Researcher: The target is Recombination, a protein from unclassified Caudoviricetes, or possibly one domain of it.

Target sequence: MKADDPRRYPTYDDATLKRVIDELNGRIVQLQKAKQRAKLPQMQSELHAMRMEYKRREGAAKRAKYNGQHTTNPNEAG

Starting antibody Fv, numbered sequentially along each chain: VH: DVQLQESGPSLVKPSQTLSLTCSVTGDSITSDQWSWIRKFPGNRLEYMGFVSSSGKTYYNPSLKSRISITRDTSKNQYYLDLNSVTTEDTATYYCANTNLGYWGQGTLVTVSA VL: DIVLTQSPATLSVTPGNSVSLSCRASQSVSFFLHWYQQKSHESPRLLIKYDSTRESGIPSRFSGSGSGTDFTLSINSVETEDFGMYFCQQLYEAPYTFGGGTKLEIK

Predicted structure:
Amino acid sequence: MKADDPRRYPTYDDATLKRVIDELNGRIVQLQKAKQRAKLPQMQSELHAMRMEYKRREGAAKRAKYNGQHTTNPNEAG
Amino acid sequence: DVQLQESGPSLVKPSQTLSLTCSVTGDSITSDQWSWIRKFPGNRLEYMGFVSSSGKTYYNPSLKSRISITRDTSKNQYYLDLNSVTTEDTATYYCANTNLGYWGQGTLVTVSA
Amino acid sequence: DIVLTQSPATLSVTPGNSVSLSCRASQSVSFFLHWYQQKSHESPRLLIKYDSTRESGIPSRFSGSGSGTDFTLSINSVETEDFGMYFCQQLYEAPYTFGGGTKLEIK
């Protein structure tokens, strides 16, 4: 069985996920300026994972909006 | 400033439903997710659940059959219902947004015959 | 559930000395770990968010470090207003569990 695209952070809503992404990015910049490099690989890897999950959610929301706009009107269909 | 305020009864009888209200000012409850947390005698904290910005809910599995979290966006309030309470549910209940670090003052609810 | 184990349960310190409080997770929580202070009859106060980011208004004597499963809250030169309970909370995976706390008390 091919490894599925596992959902990351299943209990973060979209607003929370975006806020955490923004805070993580700010923290990474601070560590880079302070030349404190020990945590950077892990934090950058996590930032990447969070951004990919956020993009996945944006794609799902766009598909849901598209499908809702193209749902046949029950009166018109009938 | 964001402020959270719990309200509701301080005494509930066993087998009844514990119902609490959190009133939020300074932010819209539709802009984030909002939690209920309780603190038992002896300083143990338990995360109970949340209502998301879109109105979806999460419930701690330890409470899933008894807990309900709802909201009224026009009042900027969200609610806790805990069914079939026992004396083990005696605790201080907090509403909170833990991602932002905002907590209400807490309300002690005693479950006693 | 992710279990957070805080140690020591009680830490006695003379004001002016420095202390470290430990929080260990039963599995990795990456850097999704908050530290709170709670004094008697008060709500928890967020000190450190996401492992090491100090909340606005928190004195610089508080700092957080660690990652994954091992986290430390450090208080340099403890002041008398620092006495009380300290809790960690993971925000990696719901339920967003708390540690059992460390009581910081005057020696």

Modeller: All structures and binding changes here are computed predictions, not measurements.

Researcher: The first round changes light Tyr50 to Leu in CDR-L2. The starting design, our reference, has no reliable docking position, so the tyrosine's contacts are unknown. Does predicted binding go down?

Modeller: Yes, it goes down. The placement stays uncertain, so contacts cannot explain why.

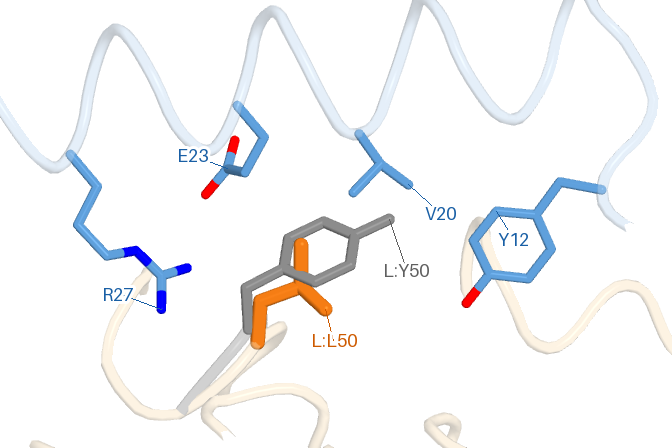
Light Tyr50 to Leu beside target Tyr12, Val20, Glu23 and Arg27, with the old side chain gray, the new one orange and target residues blue. Dashes in these pictures mark polar contacts in a single prediction; the description keeps to bonds found in a majority of the models.

Researcher: Can heavy Leu100 to Tyr, in CDR-H3 and also without known contacts, be regarded as beneficial?

Modeller: No, it is predicted to be detrimental. The complex remains unresolved, so trouble fitting the larger ring is only a guess.

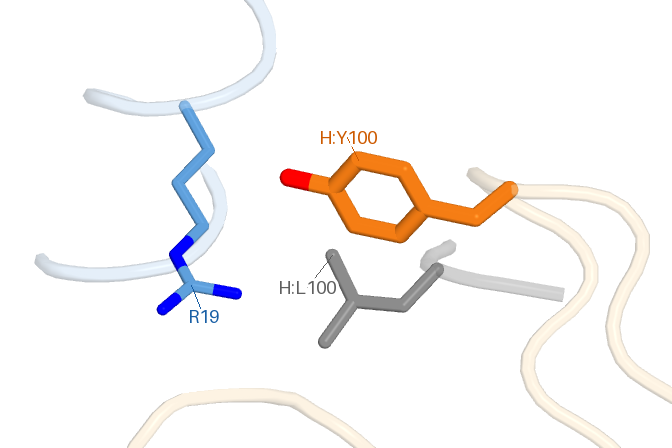
Heavy Leu100 to Tyr, with target Arg19.

Researcher: Should I worry that light Tyr50 to Phe, which removes only the hydroxyl, might wreck binding?

Modeller: No, it seems to leave predicted binding alone. There is still no trustworthy placement, but since Phe is tolerated and Leu is not, the ring may matter more than the hydroxyl.

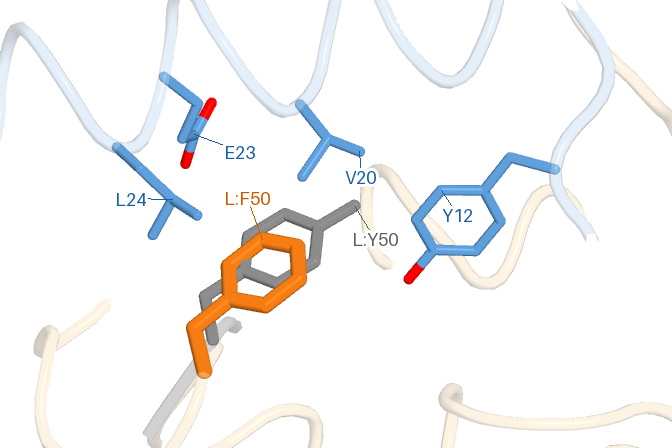
Light Tyr50 to Phe, with target Tyr12, Val20, Glu23 and Leu24.

Researcher: Light Ser30 to Gly removes a CDR-L1 side chain whose partners are unknown. Better, worse or a tie?

Modeller: A predicted tie. With the docking still unsettled, that says little about the serine's role.

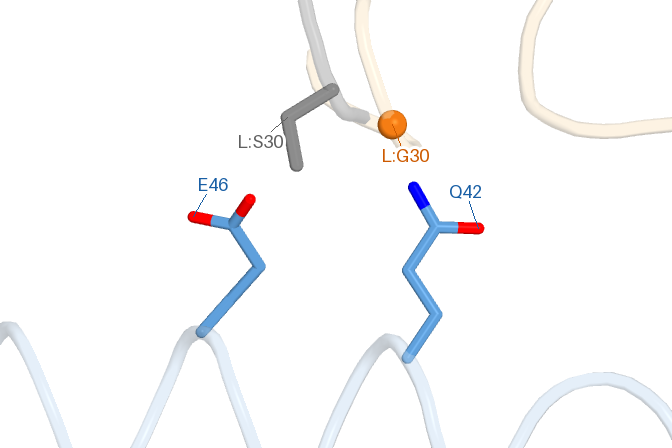
Light Ser30 to Gly, with target Gln42 and Glu46.

Researcher: Light Thr53 in CDR-L2 has no dependable contacts either. After light Thr53 to Phe, does binding drop?

Modeller: No, predicted binding goes up instead, and this becomes the reference. The complex now has a credible arrangement, with Phe53 against target Arg27, Leu31 and Met43. The ring probably anchors it by covering the nonpolar surface of these helical residues.

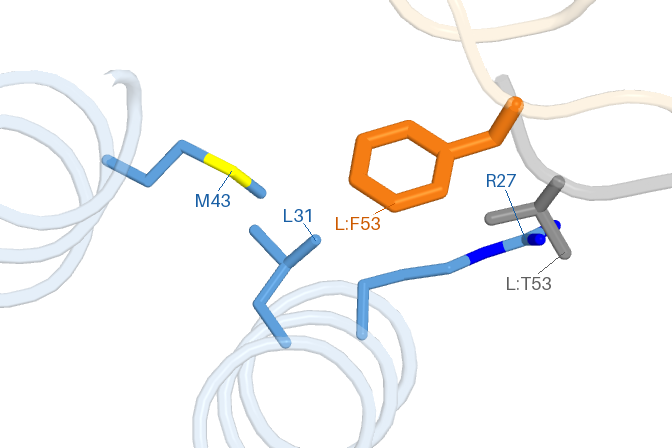
Light Thr53 to Phe, with target Arg27, Leu31 and Met43.

Researcher: Light Phe31 in CDR-L1 rests against target Leu24, Gln42, Met43 and Glu46. Is light Phe31 to Leu beneficial?

Modeller: No, it is inconsequential in the prediction, so Phe stays. Leucine keeps only Met43, while light Tyr50 picks up target Val20. A smaller hydrophobic side chain apparently suffices.

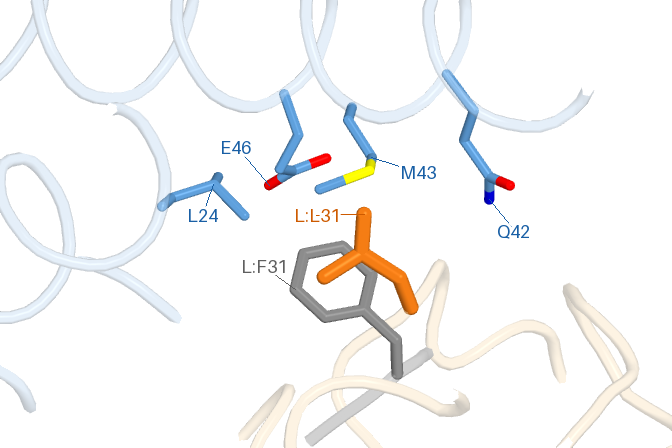
Light Phe31 to Leu, with target Leu24, Gln42, Met43 and Glu46.

Researcher: Is light Phe31 to His, at that same patch, a cause for concern?

Modeller: Yes, binding is predicted to worsen. Histidine holds Gln42 and Met43 but loses Leu24 and Glu46, and heavy Asp27 gains a salt bridge to target Arg19. Leucine gave up contacts without penalty, so polarity is the likelier problem.

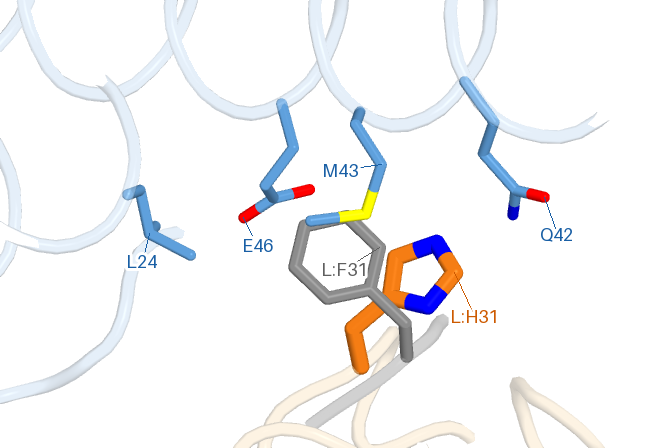
Light Phe31 to His, with target Leu24, Gln42, Met43 and Glu46.

Researcher: This round combines heavy Gln33 to Leu, Ser52 to Lys and Ser53 to Val. Gln33, in CDR-H1, hydrogen bonds to the backbone of target Asp13 and touches Thr16. In CDR-H2, Ser52 lies against Asp13, and Ser53 hydrogen bonds to it through side chain and backbone. How would you tag it?

Modeller: A computed tie, so none is kept. Leu33 only grazes Thr11 and Thr16, Lys52 and Val53 contact Asp13, and the backbone bond from position 53 survives. Packing may offset the lost side-chain bonds, but the mutations cannot be judged separately.

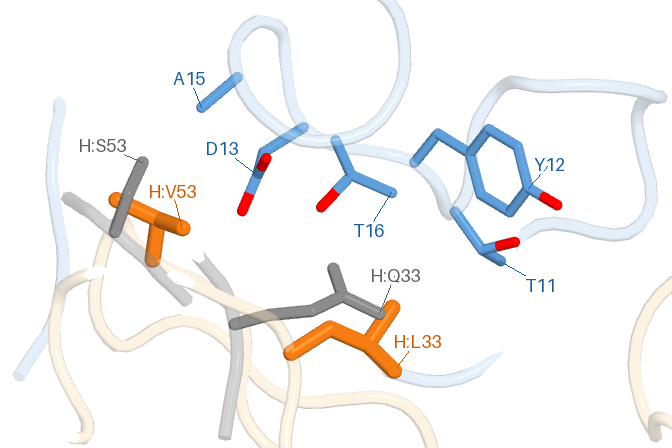
Heavy Ser53 to Val and Gln33 to Leu, with target Thr11, Tyr12, Asp13, Ala15 and Thr16.

Researcher: Light Phe32 in CDR-L1 sits against target Leu24, Glu46 and Met50. Does light Phe32 to Thr lower binding?

Modeller: Yes, predicted binding falls. Threonine makes no lasting contact, and light Phe31 loses target Gln42. The short side chain presumably cannot reach the surface the ring covered.

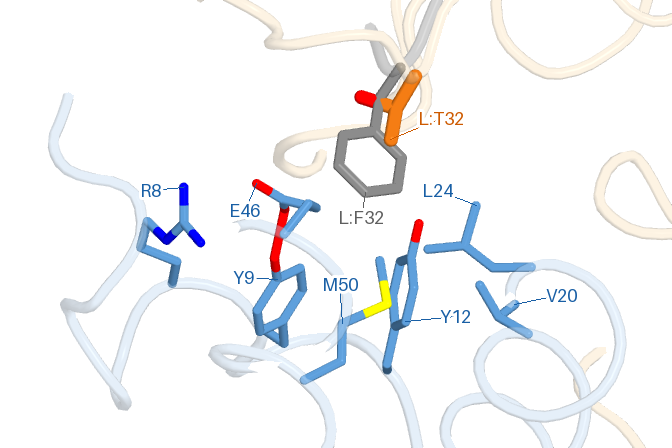
Light Phe32 to Thr, with target residues including Leu24, Glu46 and Met50.

Researcher: Back to heavy Ser53 and its hydrogen bonds to target Asp13. Does heavy Ser53 to Lys help?

Modeller: No, it is predicted to hurt. The backbone bond remains, but lysine lies against Ala15 and forms no salt bridge with Asp13. Light Tyr50 gains target Val20. Losing the hydroxyl's bond may be the cost, though the combination containing Val53 tolerated that.

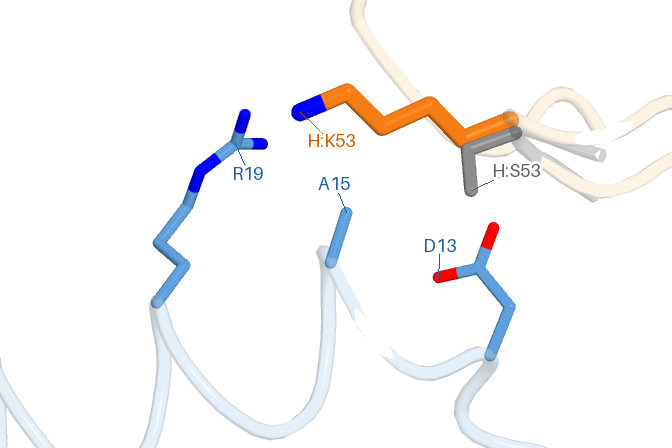
Heavy Ser53 to Lys, with target Asp13, Ala15 and Arg19.

Researcher: Should light Phe31 to Asn worry me, given the ring's contacts with target Leu24, Gln42, Met43 and Glu46?

Modeller: Yes, binding is expected to weaken, and the antibody no longer docks convincingly. Alongside His and Leu, this suggests the position needs a nonpolar side chain.

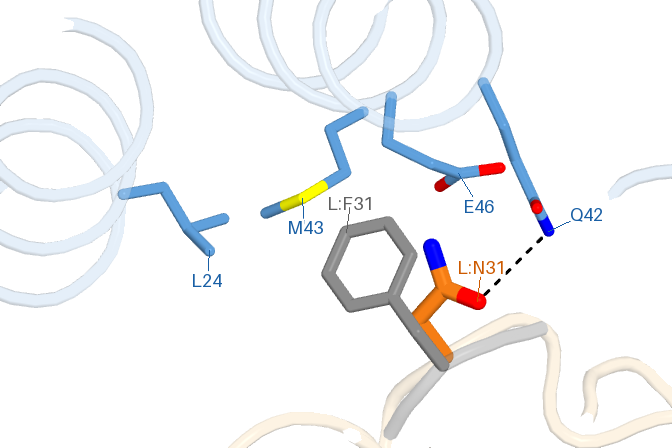
Light Phe31 to Asn, with target Leu24, Gln42, Met43 and Glu46.

Researcher: Light Phe53 to Asn replaces the ring covering target Arg27, Leu31 and Met43. Better, worse or tied?

Modeller: Worse, as modelled. Asparagine retains only Arg27, and light Glu55 loses its salt bridge to that arginine. Light Phe32 trades target Leu24 for Tyr9, and light Tyr50 gains Val20. A small amide seems a poor cover for Leu31 and Met43.

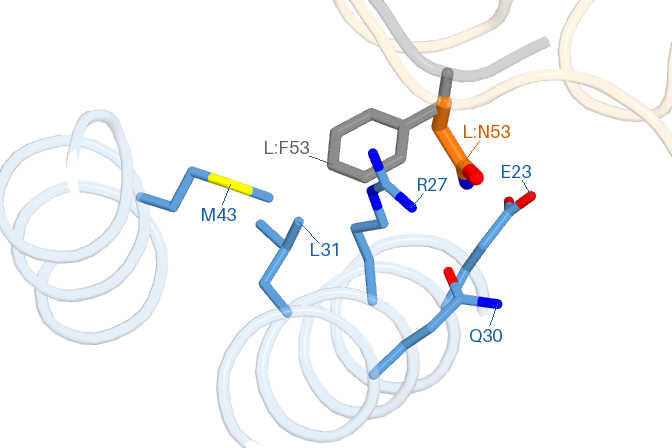
Light Phe53 to Asn, with target residues including Arg27, Leu31 and Met43.

Researcher: In CDR-L3, take light Tyr92 to Leu, Glu93 to Asp and Tyr96 to Phe together. Tyr92 touches and hydrogen bonds to target Arg8, Glu93 has no stable partner, and Tyr96 hydrogen bonds to Thr11 and leans on Tyr12. Does binding decline?

Modeller: No, predicted binding rises greatly, and all three enter the reference. Leu92 lies against Arg7 and Tyr9, Asp93 hydrogen bonds to Thr11, and Phe96 keeps Tyr12. Heavy Gln33 and light Ala94 gain backbone-mediated hydrogen bonds with Thr11, while heavy Tyr58 loses touch with it. The target's N-terminal loop probably seats better, though no single mutation can take the credit.

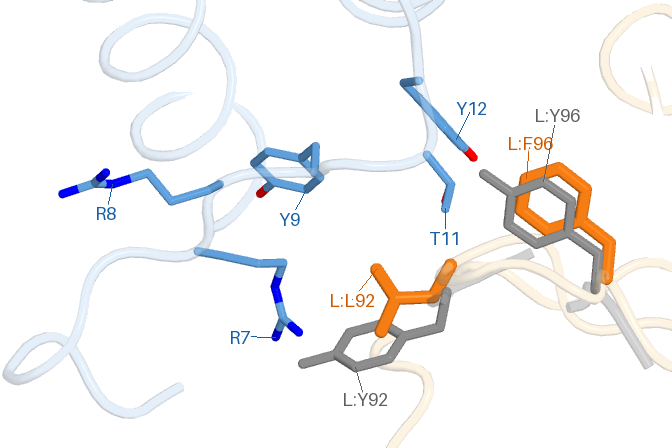
Light Tyr92 to Leu and Tyr96 to Phe, with target Arg7, Arg8, Tyr9, Thr11 and Tyr12.

Researcher: Light Phe31 still touches target Leu24, Gln42, Met43 and Glu46. Is light Phe31 to Leu an advantage on this reference?

Modeller: No, it again makes no real predicted difference, and Phe stays. Leucine holds Leu24 and Met43, while light Phe32 gains target Tyr9 and light Tyr50 gains Val20. Hydrophobic character seems to count more than aromaticity here.

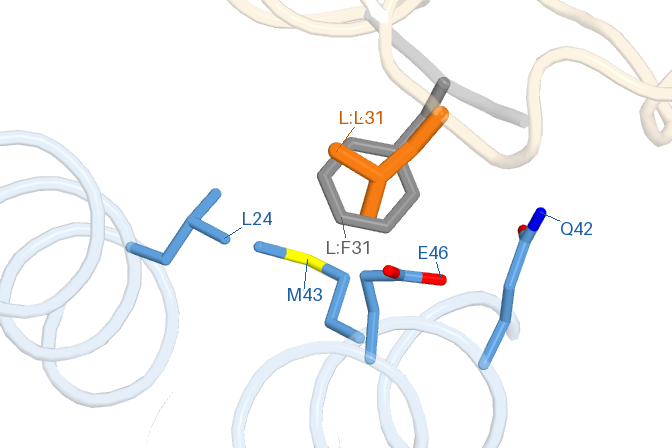
Light Phe31 to Leu, with target Leu24, Gln42, Met43 and Glu46.

Researcher: Light Phe53 to Tyr adds a hydroxyl to the ring against target Arg27, Leu31 and Met43. Could that damage binding?

Modeller: Yes, the prediction worsens. Like asparagine, tyrosine keeps only Arg27. Its polar tip probably fits poorly against Leu31 and Met43, so a ring alone is not enough.

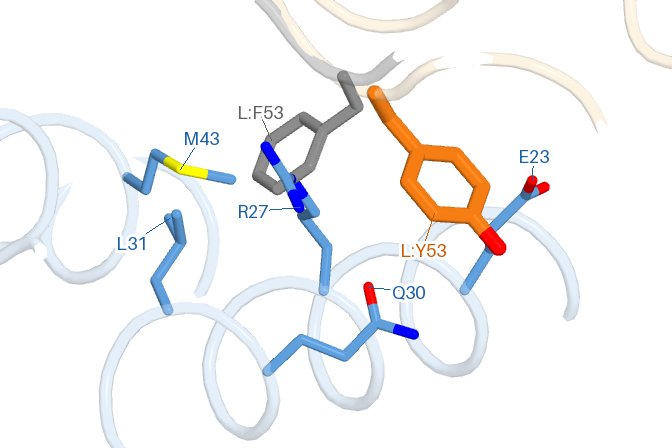
Light Phe53 to Tyr, with target residues including Arg27, Leu31 and Met43.

Researcher: Heavy Ser31 in CDR-H1 just brushes target Ala15. What tag does heavy Ser31 to Thr get?

Modeller: A predicted tie, so Ser stays. Threonine skims Ala15 too, and its extra methyl apparently finds little to grip.

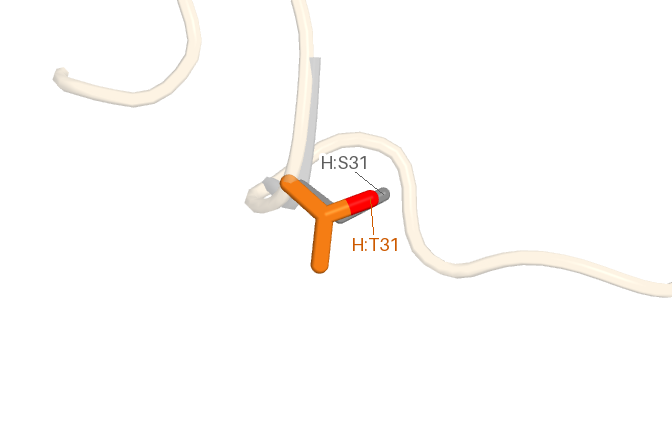
Heavy Ser31 to Thr, with no target residue close enough to be drawn.

Researcher: Heavy Asp32 in CDR-H1 hydrogen bonds to target Thr16 and rests against Arg19, forming a salt bridge. After heavy Asp32 to Gly, is binding reduced?

Modeller: No, it is predicted to improve, and Gly32 joins the reference. Glycine only lightly meets Asp13, Ala15 and Thr16. However, heavy Asp27 now forms a salt bridge with Arg19, the heavy Ser31 backbone hydrogen bonds to that arginine, and heavy Gln33 reaches Tyr12. Light Phe32 loses Leu24. Removing the side chain may let the loop settle so that its neighbours engage better.

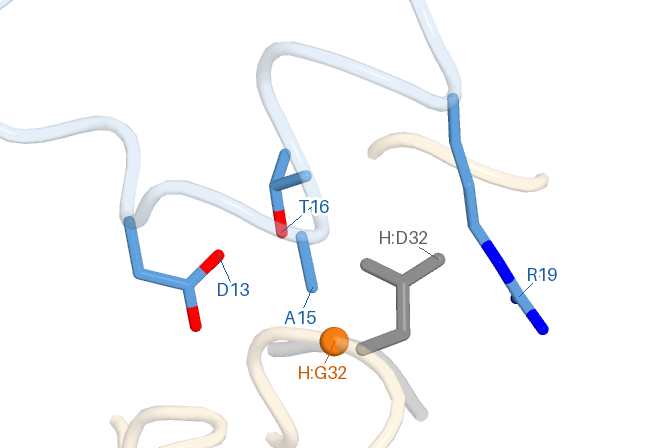
Heavy Asp32 to Gly, with target Asp13, Ala15, Thr16 and Arg19.

Researcher: Consider light Phe53 to Asn, Leu92 to Tyr and Asp93 to Ser together. Phe53 covers target Arg27, Leu31 and Met43, Leu92 meets Arg7 and Tyr9, and Asp93 hydrogen bonds to Thr11. Is the combination beneficial?

Modeller: No, it is predicted to be strongly detrimental. Asn53 keeps only Arg27, Tyr92 hydrogen bonds to Arg8 instead, and Ser93 scarcely reaches Thr11. Light Ser52 gains a hydrogen bond to Arg27, but light Glu55 loses its salt bridge there. Asn53 was unfavorable alone and probably contributes; the shares of the other two are unclear.

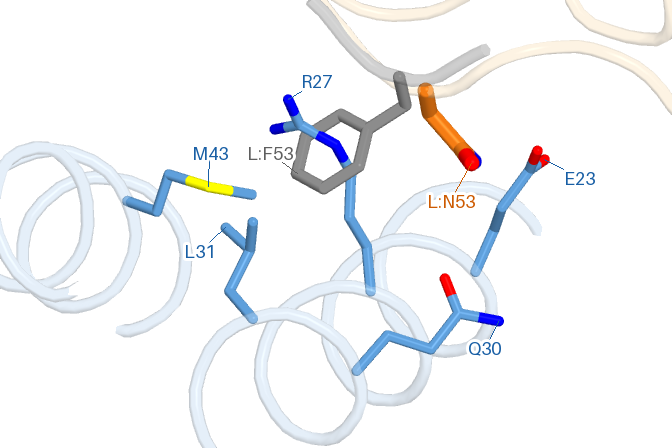
Light Phe53 to Asn, with target residues including Arg27, Leu31 and Met43.

Researcher: Which design is best overall?

Modeller: The one carrying heavy Asp32 to Gly with light Thr53 to Phe, Tyr92 to Leu, Glu93 to Asp and Tyr96 to Phe. Its predicted binding is far better than the start's, and its interface is modelled with confidence.

Final sequence: VH: DVQLQESGPSLVKPSQTLSLTCSVTGDSITSGQWSWIRKFPGNRLEYMGFVSSSGKTYYNPSLKSRISITRDTSKNQYYLDLNSVTTEDTATYYCANTNLGYWGQGTLVTVSA VL: DIVLTQSPATLSVTPGNSVSLSCRASQSVSFFLHWYQQKSHESPRLLIKYDSFRESGIPSRFSGSGSGTDFTLSINSVETEDFGMYFCQQLLDAPFTFGGGTKLEIK

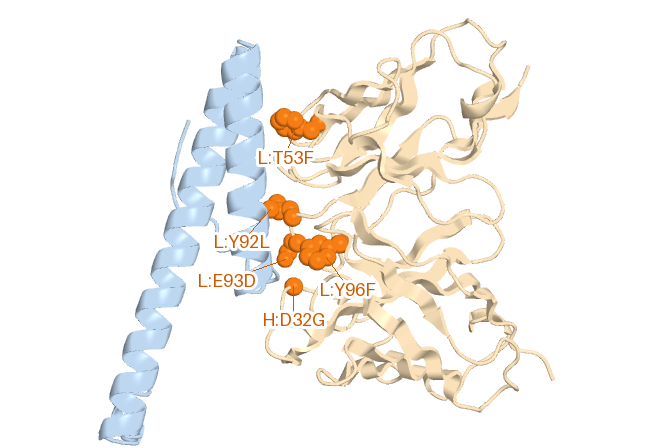
The whole final complex, with the target pale blue, the binder pale orange and side chains that differ from the start as orange spheres.

Researcher: What does this target want from a binder?

Modeller: On its helices, the predictions favor hydrophobic cover: Phe at light 53 over target Arg27, Leu31 and Met43, Phe or Leu at light 31 near Leu24 and Met43, and Phe at light 32 by Glu46 and Met50. Around these, light Lys49, Asp51 and Glu55 pair with target Glu23, Lys39 and Arg27 respectively, though those salt bridges are not tested directly.

Along the target's N-terminal loop, they favor light Leu92, Asp93 and Phe96 as a set, meeting Arg7, Tyr9, Thr11 and Tyr12, with heavy Gln33 and Ser53 supplying hydrogen bonds to Asp13. Gly is preferred to Asp at heavy 32, with heavy Asp27 and Ser31 engaging target Arg19.

They argue against polar replacements at light 31 and 53, even Tyr at 53, and against Thr at light 32 or Lys at heavy 53. More tentatively, given the uncertain early docking, they favor keeping a ring at light 50 and Leu over Tyr at heavy 100.